The starting design was an antibody Fv that sat across a patch of short strands and loops on DNA topoisomerase I from Pseudomonadota, with both VH and VL in contact. All structures and outcomes here came from a structure prediction model, and real binding may differ.

The target sequence, possibly a single domain of the enzyme: MEKPKDTGVQCPQCKKGNLVERKSRYGKLFYSCSTYPDCNYATWNPPVAEECPNCHWPVLTIKTTKRRGVEKVCPQKECGWKEQIELPAPQE

The starting design: VH: QVELVQSGAEVKKPGESLKISCKGSGYTFTDSYIGWVRQAPGKGLEWMGEIYISDSSTEYSPSFQGQVTISADKSISTAYLQWSSLKASDTAMYYCARINTKEPSHDYWGQGTLVTVSS VL: DIALTQPASVSGSPGQSITISCTGTSSFNVGDFPISWYQQHPGKAPKLMIYESDDRPSGVSNRFSGSKSGNTASLTISGLQAEDEADYYCSSFLMLNQRYVFGGGTKLTVL

Structure prediction before any mutation:
């Protein structure tokens, strides 16, 4: 059985484990703390070890959509900080 | 458009078996997950479990594991919820709902099937 | 246990705004968990009003909005109307458990 892919990003909740890539029953990737079940932190978008410049949360995420392209997004909804990294591909 | 139609209301006695149905139309049913939700009289919604129609793989809430069977017949676009031996506490409204797997949620609901279990 | 807590009831007058809360227990980390909201009129099936915490399905009035802060999700209904009187449920998909949970429900009364 393959080991979960380690992102190398420290878990922002427990600060003891790293976030690892897992697959949901729907086939969608998510990222959760390697120390589960001791820590139950999880996020949908790929994490990066970069502090949010607005709210200082220690982890940002990379959100990719066809309509908006690639964005770096603070996972803290109340914060709302984001930065465009790559514009969306032209639609056919 | 998307429609989930459930079988009609049931009045049963304790110990009887029952299988209720949920038929989908207006979309590719075999590519979908169907969830089952219980609502006891005057109470809230309880998630029972779900099934992927294509391969019949299931996931159950721990509260319902071993209490009901969720199944499907993809050739007729139908999901099922089944009891081998009903109890009075099974009296409830039962809903089926389509699961949106991209944004996990129950986006379309059947009309519900009222099951009444009394002696 | 993993649970979502809602107030049993809320009320408001026509034209006002009201907010319904949905809070995870201390053992439930909302983190990046998606929250959905359902409206249920008496005798009817639930209807999806909000998914992904703040998105609306096509055909849902923009009077309905969702937000999330910390361990609490909120449904706000602006311009309250008589037909908004219903039960409202929040729900979340528990990524680690691969299961759904519903809140206990909130009865909205329009006075």
């Amino acid at each position: 059985m393959e080991k979960p892919k380690d992102t190398g990003v420290q878990c922002p909740q427990c600060k003891k484990g790293n976030l690892v890539e897992r697959k949901s029953r729907y086939g969608k990737l998510f990222y959760s703390c390697s120390t589960y079940p001791d820590c139950n932190y999880a996020t949908w978008n790929p994490p990066v070890a970069e502090e949010c410049p607005n709210c200082h949360w220690p982890v940002l995420t990379i959100k990719t959509t066809k309509r908006r392209g690639v964005e770096k997004v603070c996972p803290q909804k109340e914060c709302g900080w984001k930065e465009q990294i790559e514009l969306p591909a032209p639609q056919e | 458009q998307v429609e989930l139609v459930q079988s009609g209301a049931e009045v049963k006695k304790p110990g009887e078996s029952l299988k209720i149905s949920c038929k989908g139309s207006g979309y590719t049913f075999t590519d979908s997950y169907i969830g089952w939700v219980r609502q006891a009289p005057g109470k809230g919604l309880e998630w029972m479990g779900e099934i992927y129609i294509s391969d019949s793989s299931t996931e159950y809430s721990p509260s319902f594991q071993g209490q009901v069977t969720i199944s499907a017949d993809k050739s007729i676009s139908t999901a099922y919820l089944q009891w081998s031996s009903l109890k009075a506490s099974d009296t409830a409204m039962y809903y089926c709902a389509r699961i949106n797997t991209k944004e996990p949620s129950h986006d379309y609901w059947g009309q519900g099937t009222l099951v009444t279990v009394s002696s | 246990d993993i649970a979502l807590t809602q107030p049993a009831s809320v009320s408001g007058s026509p034209g006002q705004s009201i907010t319904i809360s949905c809070t995870g227990t201390s053992s439930f980390n909302v983190g990046d968990f998606p929250i959905s909201w359902y409206q249920q009129h008496p005798g009817k099936a639930p209807k999806l009003m909000i998914y992904e915490s703040d998105d609306r399905p096509s055909g849902v009035s923009n009077r309905f909005s969702g937000s999330k802060s910390g361990n609490t999700a909120s449904l706000t209904i602006s311009g309250l109307q008589a037909e908004d009187e219903a039960d409202y449920y929040c729900s979340s998909f528990l990524m680690l458990n691969q299961r759904y949970v519903f809140g206990g429900g909130t009865k909205l009364t329009v006075l």

Numbering runs sequentially along each chain rather than by an antibody scheme. Binder residues are marked VH or VL, and unmarked residues are the target's.

VH Y33, E50, E59, I99 and T101 gathered around target R25 and Y26, with both glutamates forming salt bridges to the arginine. VL F93, Q98 and Y100 met the same pair. Further along, VL M95 and L96 in CDR-L3 covered a surface rich in aromatics, including F30, Y36 and W44. CDR-L1 added hydrogen bonds, and VL D54 paired with K77. Each candidate was built on and compared with the working design, meaning the best one so far.

The first candidate was VL E52R, reversing the charge of a CDR-L2 glutamate that only grazed K77. Predicted binding was unchanged. The arginine found no steady partner, which suggested that the glutamate's faint contact had contributed little. The substitution was not kept.

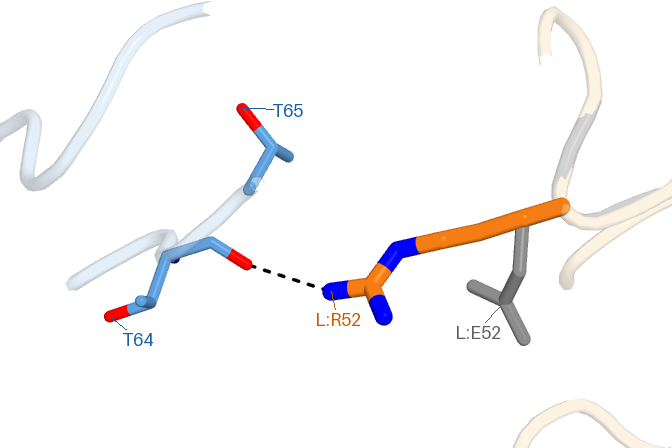
VL E52R near target T64 and T65, with the old binder laid onto the new pose, the old side chain in gray, the new one in orange and target residues in blue. Dashes in these pictures mark polar contacts in a single prediction; the text counts only contacts that most of the models share.

VH S57F put a large aromatic in CDR-H2, where the serine had just brushed R25. It ranked about level with the working design and was set aside. The ring did lie against R25, as VH Y33 now did too, but more packing around this arginine apparently brought no net benefit.

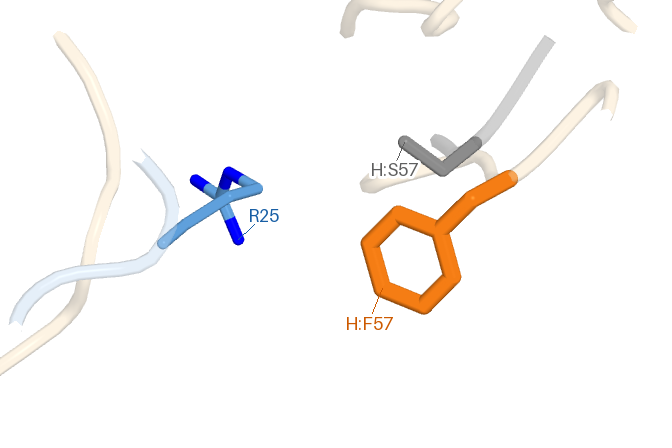
VH S57F beside target R25.

VL M95I exchanged a flexible methionine, which rested on F30, A42, T43 and W44, for a branched hydrophobic residue. By the model, binding was about as likely as before, so methionine stayed. Isoleucine held on to F30 and W44 and traded A42 and T43 for S24. Covering the two aromatics may have been what mattered.

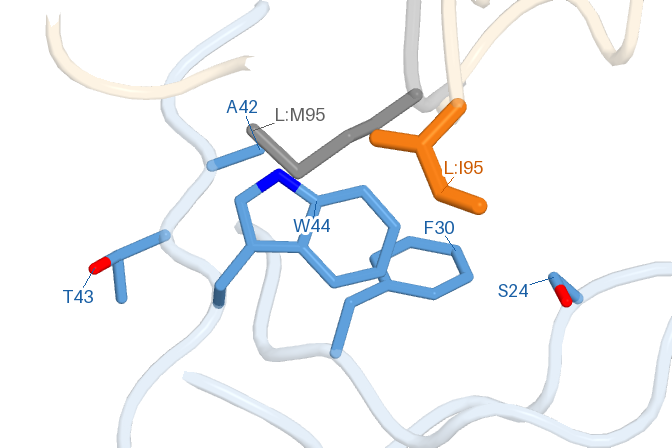
VL M95I with target S24, F30, A42, T43 and W44.

Next came VL D32F in CDR-L1, where the aspartate lay against T43 and hydrogen bonded to it and to the W44 backbone. The candidate was equivalent by the score and was not adopted. Phenylalanine settled against Q13, N40 and Y41 instead, so new packing plausibly offset the lost hydrogen bonds.

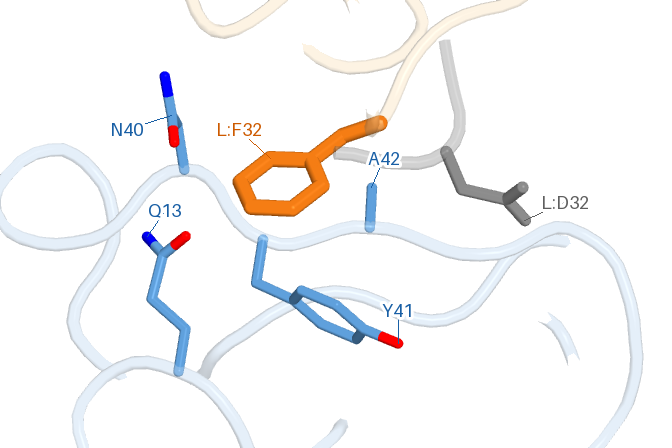
VL D32F with target Q13, N40, Y41 and A42, the old binder laid onto the new pose.

VH T101K/VL F93Q changed two residues that touched Y26, the phenylalanine also reaching W44. Predicted binding was sharply reduced, and the pair was rejected. The model could not place the complex with confidence, leaving no new contacts to read. Either a charge beside Y26 or the loss of a ring between two target aromatics could have been responsible.

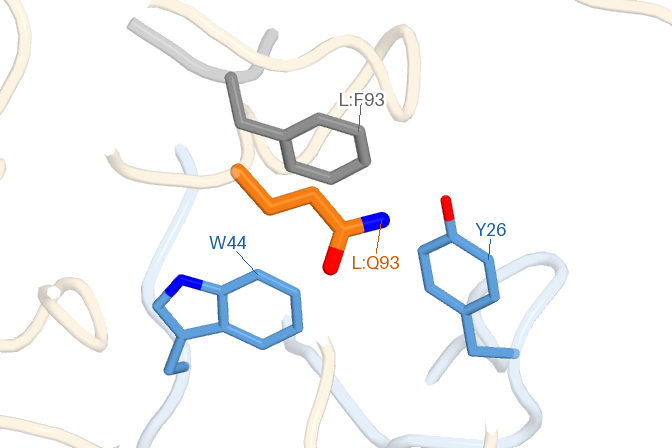
VL F93Q with target Y26 and W44.

VL M95S tried a small polar residue in place of the methionine lying over F30, A42, T43 and W44. The ranking hardly moved, and the starting design remained the working design. Serine still touched F30 and W44, while VL F33 picked up A42 and W44 and VH Y33 gained packing on R25. A long side chain seemed dispensable here, perhaps because VL F33 could cover part of the vacated surface.

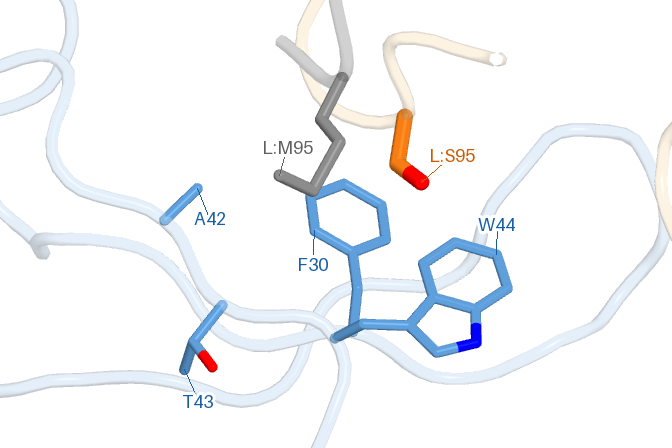
VL M95S with target F30, A42, T43 and W44.

VL V30I/D32N made two conservative changes in CDR-L1. The valine had no lasting target contact, and the aspartate bonded to T43 and the W44 backbone. This candidate ranked better and became the working design. VL I30 still had no steady contact, but VL N32 now hydrogen bonded to Y41 and the A42 backbone. Elsewhere, the backbones of VL N29 and VH S57 gained bonds to N40 and R25 respectively, and VH Y33 leaned on R25. VH E59 lost its salt bridge, and VL Y100 its packing on Y26.

An amide can donate hydrogen bonds as well as accept them, which may have suited this target loop better than a carboxylate. The isoleucine could also have helped by shaping CDR-L1, and neither substitution was tested alone.

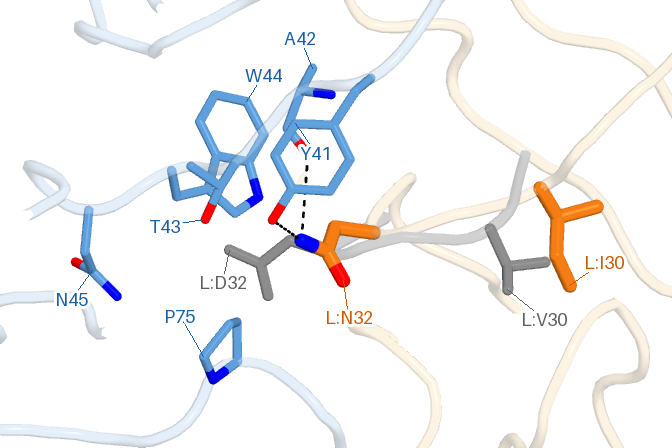
VL V30I/D32N with target Y41, A42, T43, W44, N45 and P75.

VH Y52P/I99M replaced a tyrosine at the fringe of R25 and an isoleucine pressed against Y26. The result was inferior by the score and was dropped. Proline remained marginal to R25, methionine only skimmed Y26, and VL L96 lost a contact with F30. Looser packing on Y26 was one likely cause, though proline might also have strained CDR-H2.

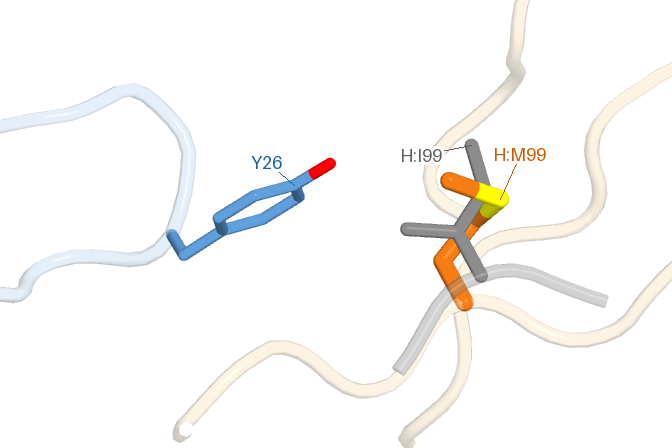
VH I99M beside target Y26.

VL M95D placed a carboxylate where methionine met F30, A42, T43 and W44. By the model, this candidate was far less likely to bind, and it was discarded. No reliable pose emerged. Since isoleucine and serine had both been tolerated in the starting design, lost bulk was a poor explanation. More probably, the cost lay in stripping water from a charge and burying it against aromatic rings.

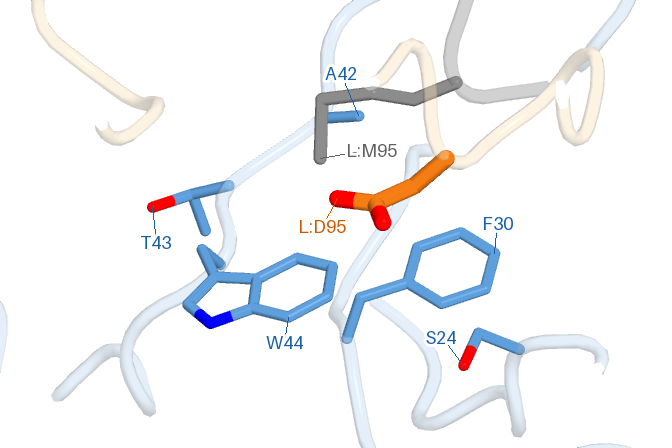
VL M95D with target S24, F30, A42, T43 and W44.

VH Y33Q removed a CDR-H1 tyrosine that lay against R25 and Y26 and hydrogen bonded to the R25 backbone. It ranked far worse, so tyrosine was retained. The predicted pose was too uncertain to interpret. Glutamine can form hydrogen bonds, but it presumably could not replace a rigid ring that supplied a packing surface and positioned a hydroxyl at once.

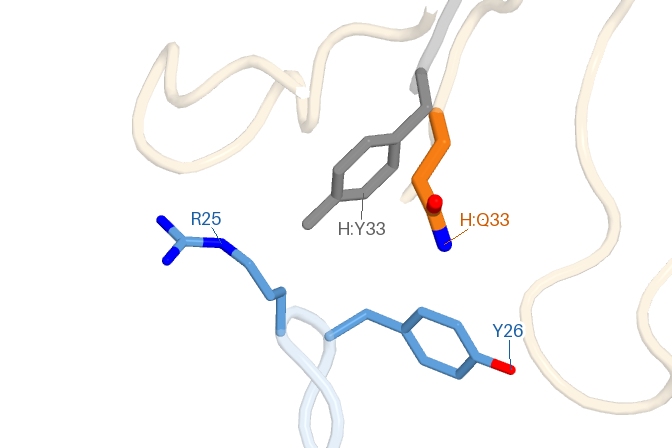
VH Y33Q with target R25 and Y26.

VL L96N swapped a leucine, by then in contact with F30, S32, Y36 and N40, for a polar residue of similar size. The substitution was predicted to boost binding and joined VL V30I/D32N in the working design. Asparagine stayed against Y36 while forming hydrogen bonds to S32 and the N40 backbone. Despite the surrounding aromatics, this spot offered polar groups that a leucine side chain could not bond with, and satisfying them probably explained the gain.

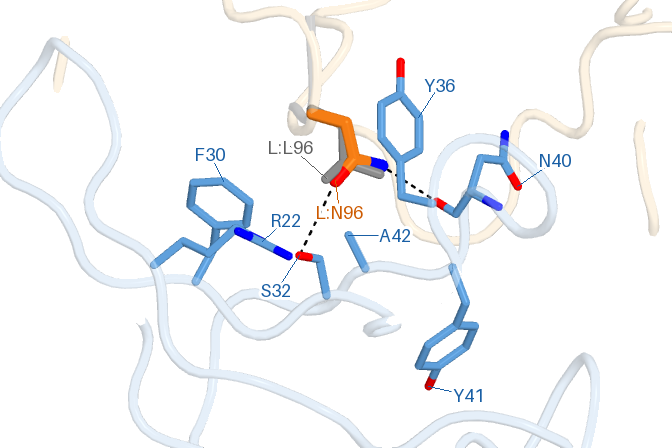
VL L96N with target R22, F30, S32, Y36, N40, Y41 and A42.

In VH Y33Q/VL N96F, the tyrosine on R25 and Y26 was replaced together with the new asparagine on S32, Y36 and N40. Predicted binding fell steeply, and neither change was kept. There was no trustworthy pose to inspect. VH Y33Q had already caused a large drop alone, so this said little about phenylalanine at VL 96.

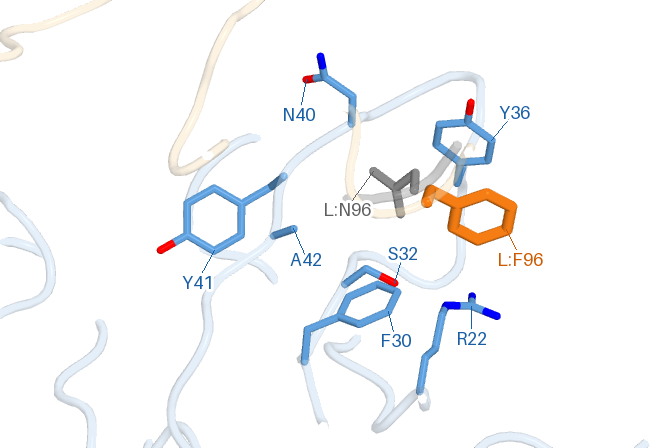
VL N96F with target R22, F30, S32, Y36, N40, Y41 and A42.

VH E50W/VL F33N altered a glutamate that sat against R25 and Y26, with a salt bridge to the first and a hydrogen bond to the second, and a phenylalanine that touched N40. The pair was far inferior by the score and was rejected. Tryptophan kept only the packing on Y26, and asparagine scarcely reached N40. VH Y33 and S57 lost contacts with R25, and VH I99 with Y26. New links from the VH T58 backbone to R25 and from VL D55 to K77 did not compensate. Losing the arginine's charge partner seemed the likeliest cause, although the two substitutions were not separated.

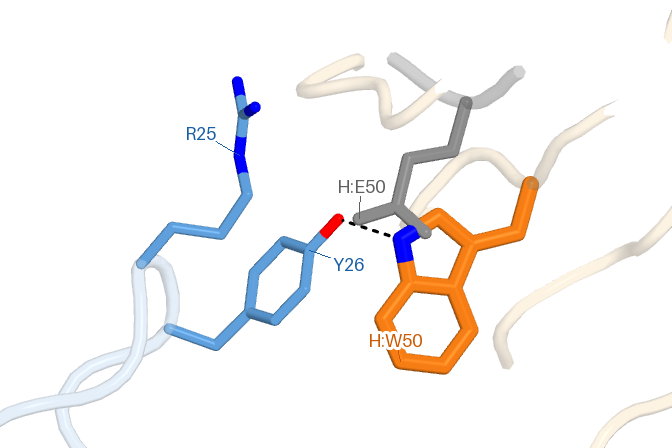
VH E50W with target R25 and Y26.

VL Y100W enlarged a CDR-L3 aromatic that hydrogen bonded to Y26. It ranked worse, leaving the working design as it was. Tryptophan also bonded to Y26, and VL N32, F33 and F93 gained packing. However, VH P104 came away from Y26, and the backbone bonds from VH S57 to R25 and VL N29 to N40 disappeared. The larger ring may have preserved its own contact while displacing others.

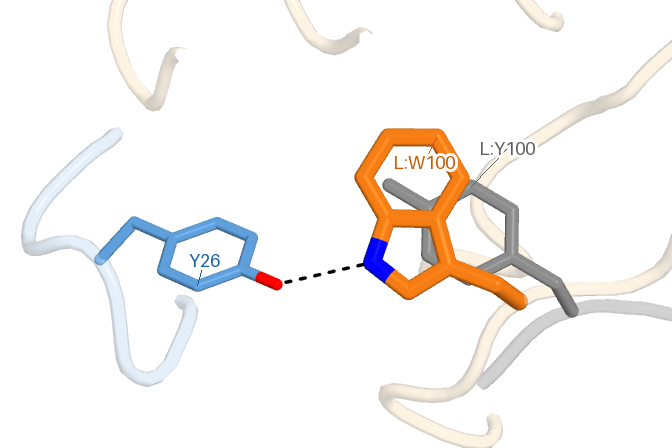
VL Y100W beside target Y26.

VL N97P introduced proline where asparagine had hydrogen bonded to Y36. This was predicted to diminish binding greatly and was not carried forward. Proline made only glancing contact with Y36, and the pose shifted. CDR-L1 gained contacts with T43, W44 and P75, while VH Y33, E50 and S57 each lost one with R25. Besides removing a hydrogen bond, proline restricts the backbone, so it may have reshaped CDR-L3 enough to disturb the VH side as well.

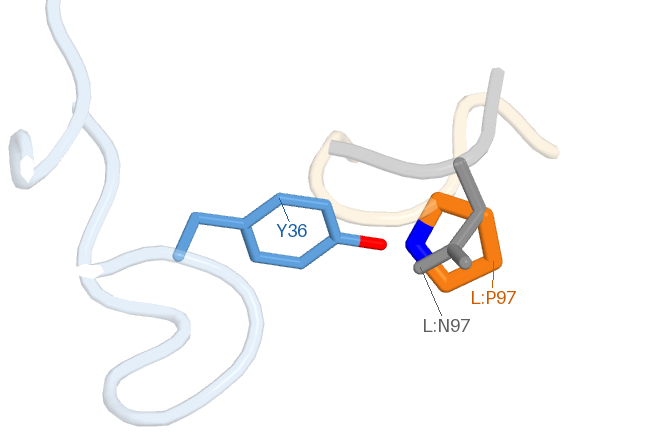
VL N97P beside target Y36.

VH T28N changed a CDR-H1 threonine that had no consistent contact with the target. Predicted binding stayed about the same, and threonine was left in place. Asparagine found no partner either, as might be expected of a mild change outside the interface.

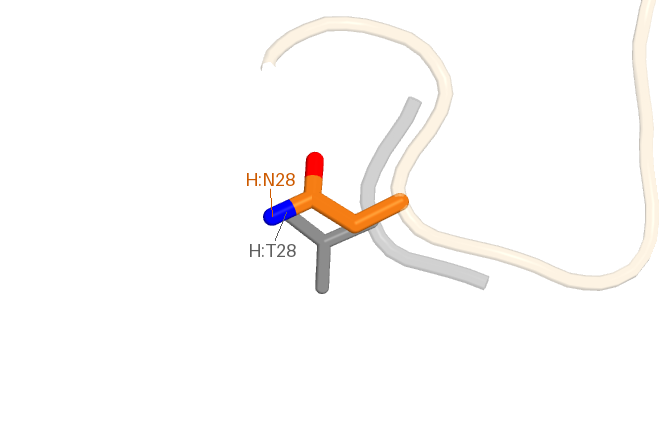
VH T28N, with no target residue close enough to be drawn.

VL D54E/Y100W lengthened the aspartate that lay against K77 in a salt bridge and again replaced the tyrosine bonded to Y26. The model judged this candidate less likely to bind, and it was dropped. Glutamate lost hold of K77 despite carrying the same charge, hinting that the pairing depended on reach. Tryptophan kept the Y26 bond, with many of the same changes elsewhere as before. Because VL Y100W had ranked worse alone, any cost of VL D54E remained unclear.

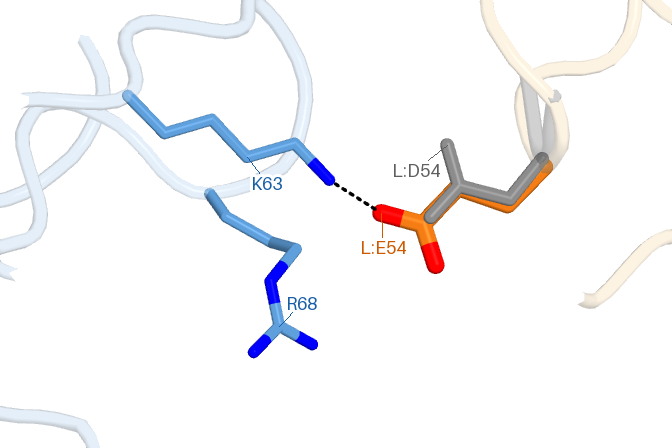
VL D54E near target K63 and R68, with the old binder laid onto the new pose.

VH I99G/VL F33L removed a side chain resting on Y26 and trimmed another resting on N40. It ranked far below the working design and was rejected. Neither new residue held a steady contact, and VH T101 also lost Y26. Glycine probably left a gap and loosened CDR-H3, though the leucine may have shared the blame.

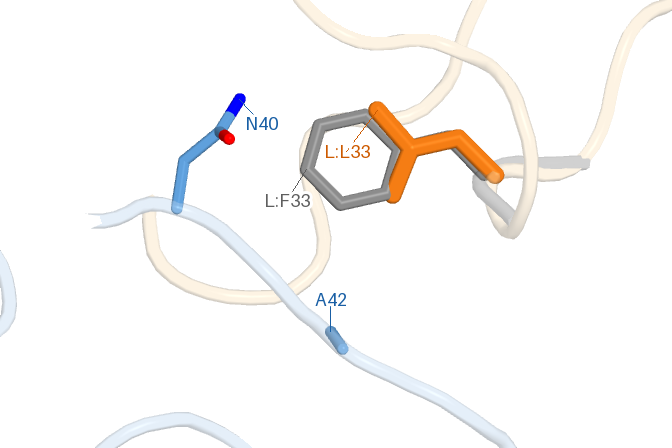
VL F33L with target N40 and A42.

The best design overall carried VL V30I/D32N/L96N, with VH unchanged. It ranked far better than the starting design, and its interface was predicted with moderate confidence.

Its sequence: VH: QVELVQSGAEVKKPGESLKISCKGSGYTFTDSYIGWVRQAPGKGLEWMGEIYISDSSTEYSPSFQGQVTISADKSISTAYLQWSSLKASDTAMYYCARINTKEPSHDYWGQGTLVTVSS VL: DIALTQPASVSGSPGQSITISCTGTSSFNIGNFPISWYQQHPGKAPKLMIYESDDRPSGVSNRFSGSKSGNTASLTISGLQAEDEADYYCSSFLMNNQRYVFGGGTKLTVL

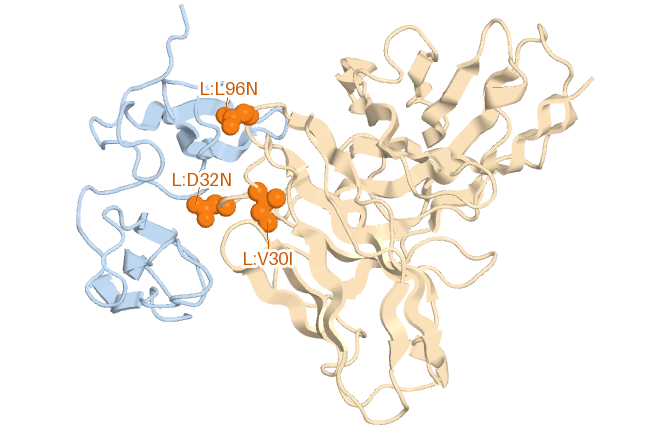
The whole final complex, with the target in pale blue, the binder in pale orange and the VL V30I/D32N/L96N side chains as orange spheres.

The predictions favored a binder that closely enclosed target R25 and Y26. That meant tyrosine at VH 33 and tyrosine rather than tryptophan at VL 100. It apparently also meant an acid at VH 50, snug branched side chains at VH 99 and 101, and an aromatic at VL 93, though these were only changed in pairs. Along target S32, Y36 and N40 to A42, the predictions favored neutral hydrogen bonding side chains: asparagine at VL 96 and 97, and at VL 32 in combination with isoleucine at VL 30. Over F30 and W44, VL 95 accepted uncharged residues of quite different sizes.

The changes to avoid, by the model, were a negative charge at VL 95, proline at VL 97, and stripping or crowding the residues around R25 and Y26. Adding aromatic surface at VH 57 or VL 32 brought no predicted benefit. Both predicted gains came with amides that matched the size of the residues they replaced and found polar partners on the target.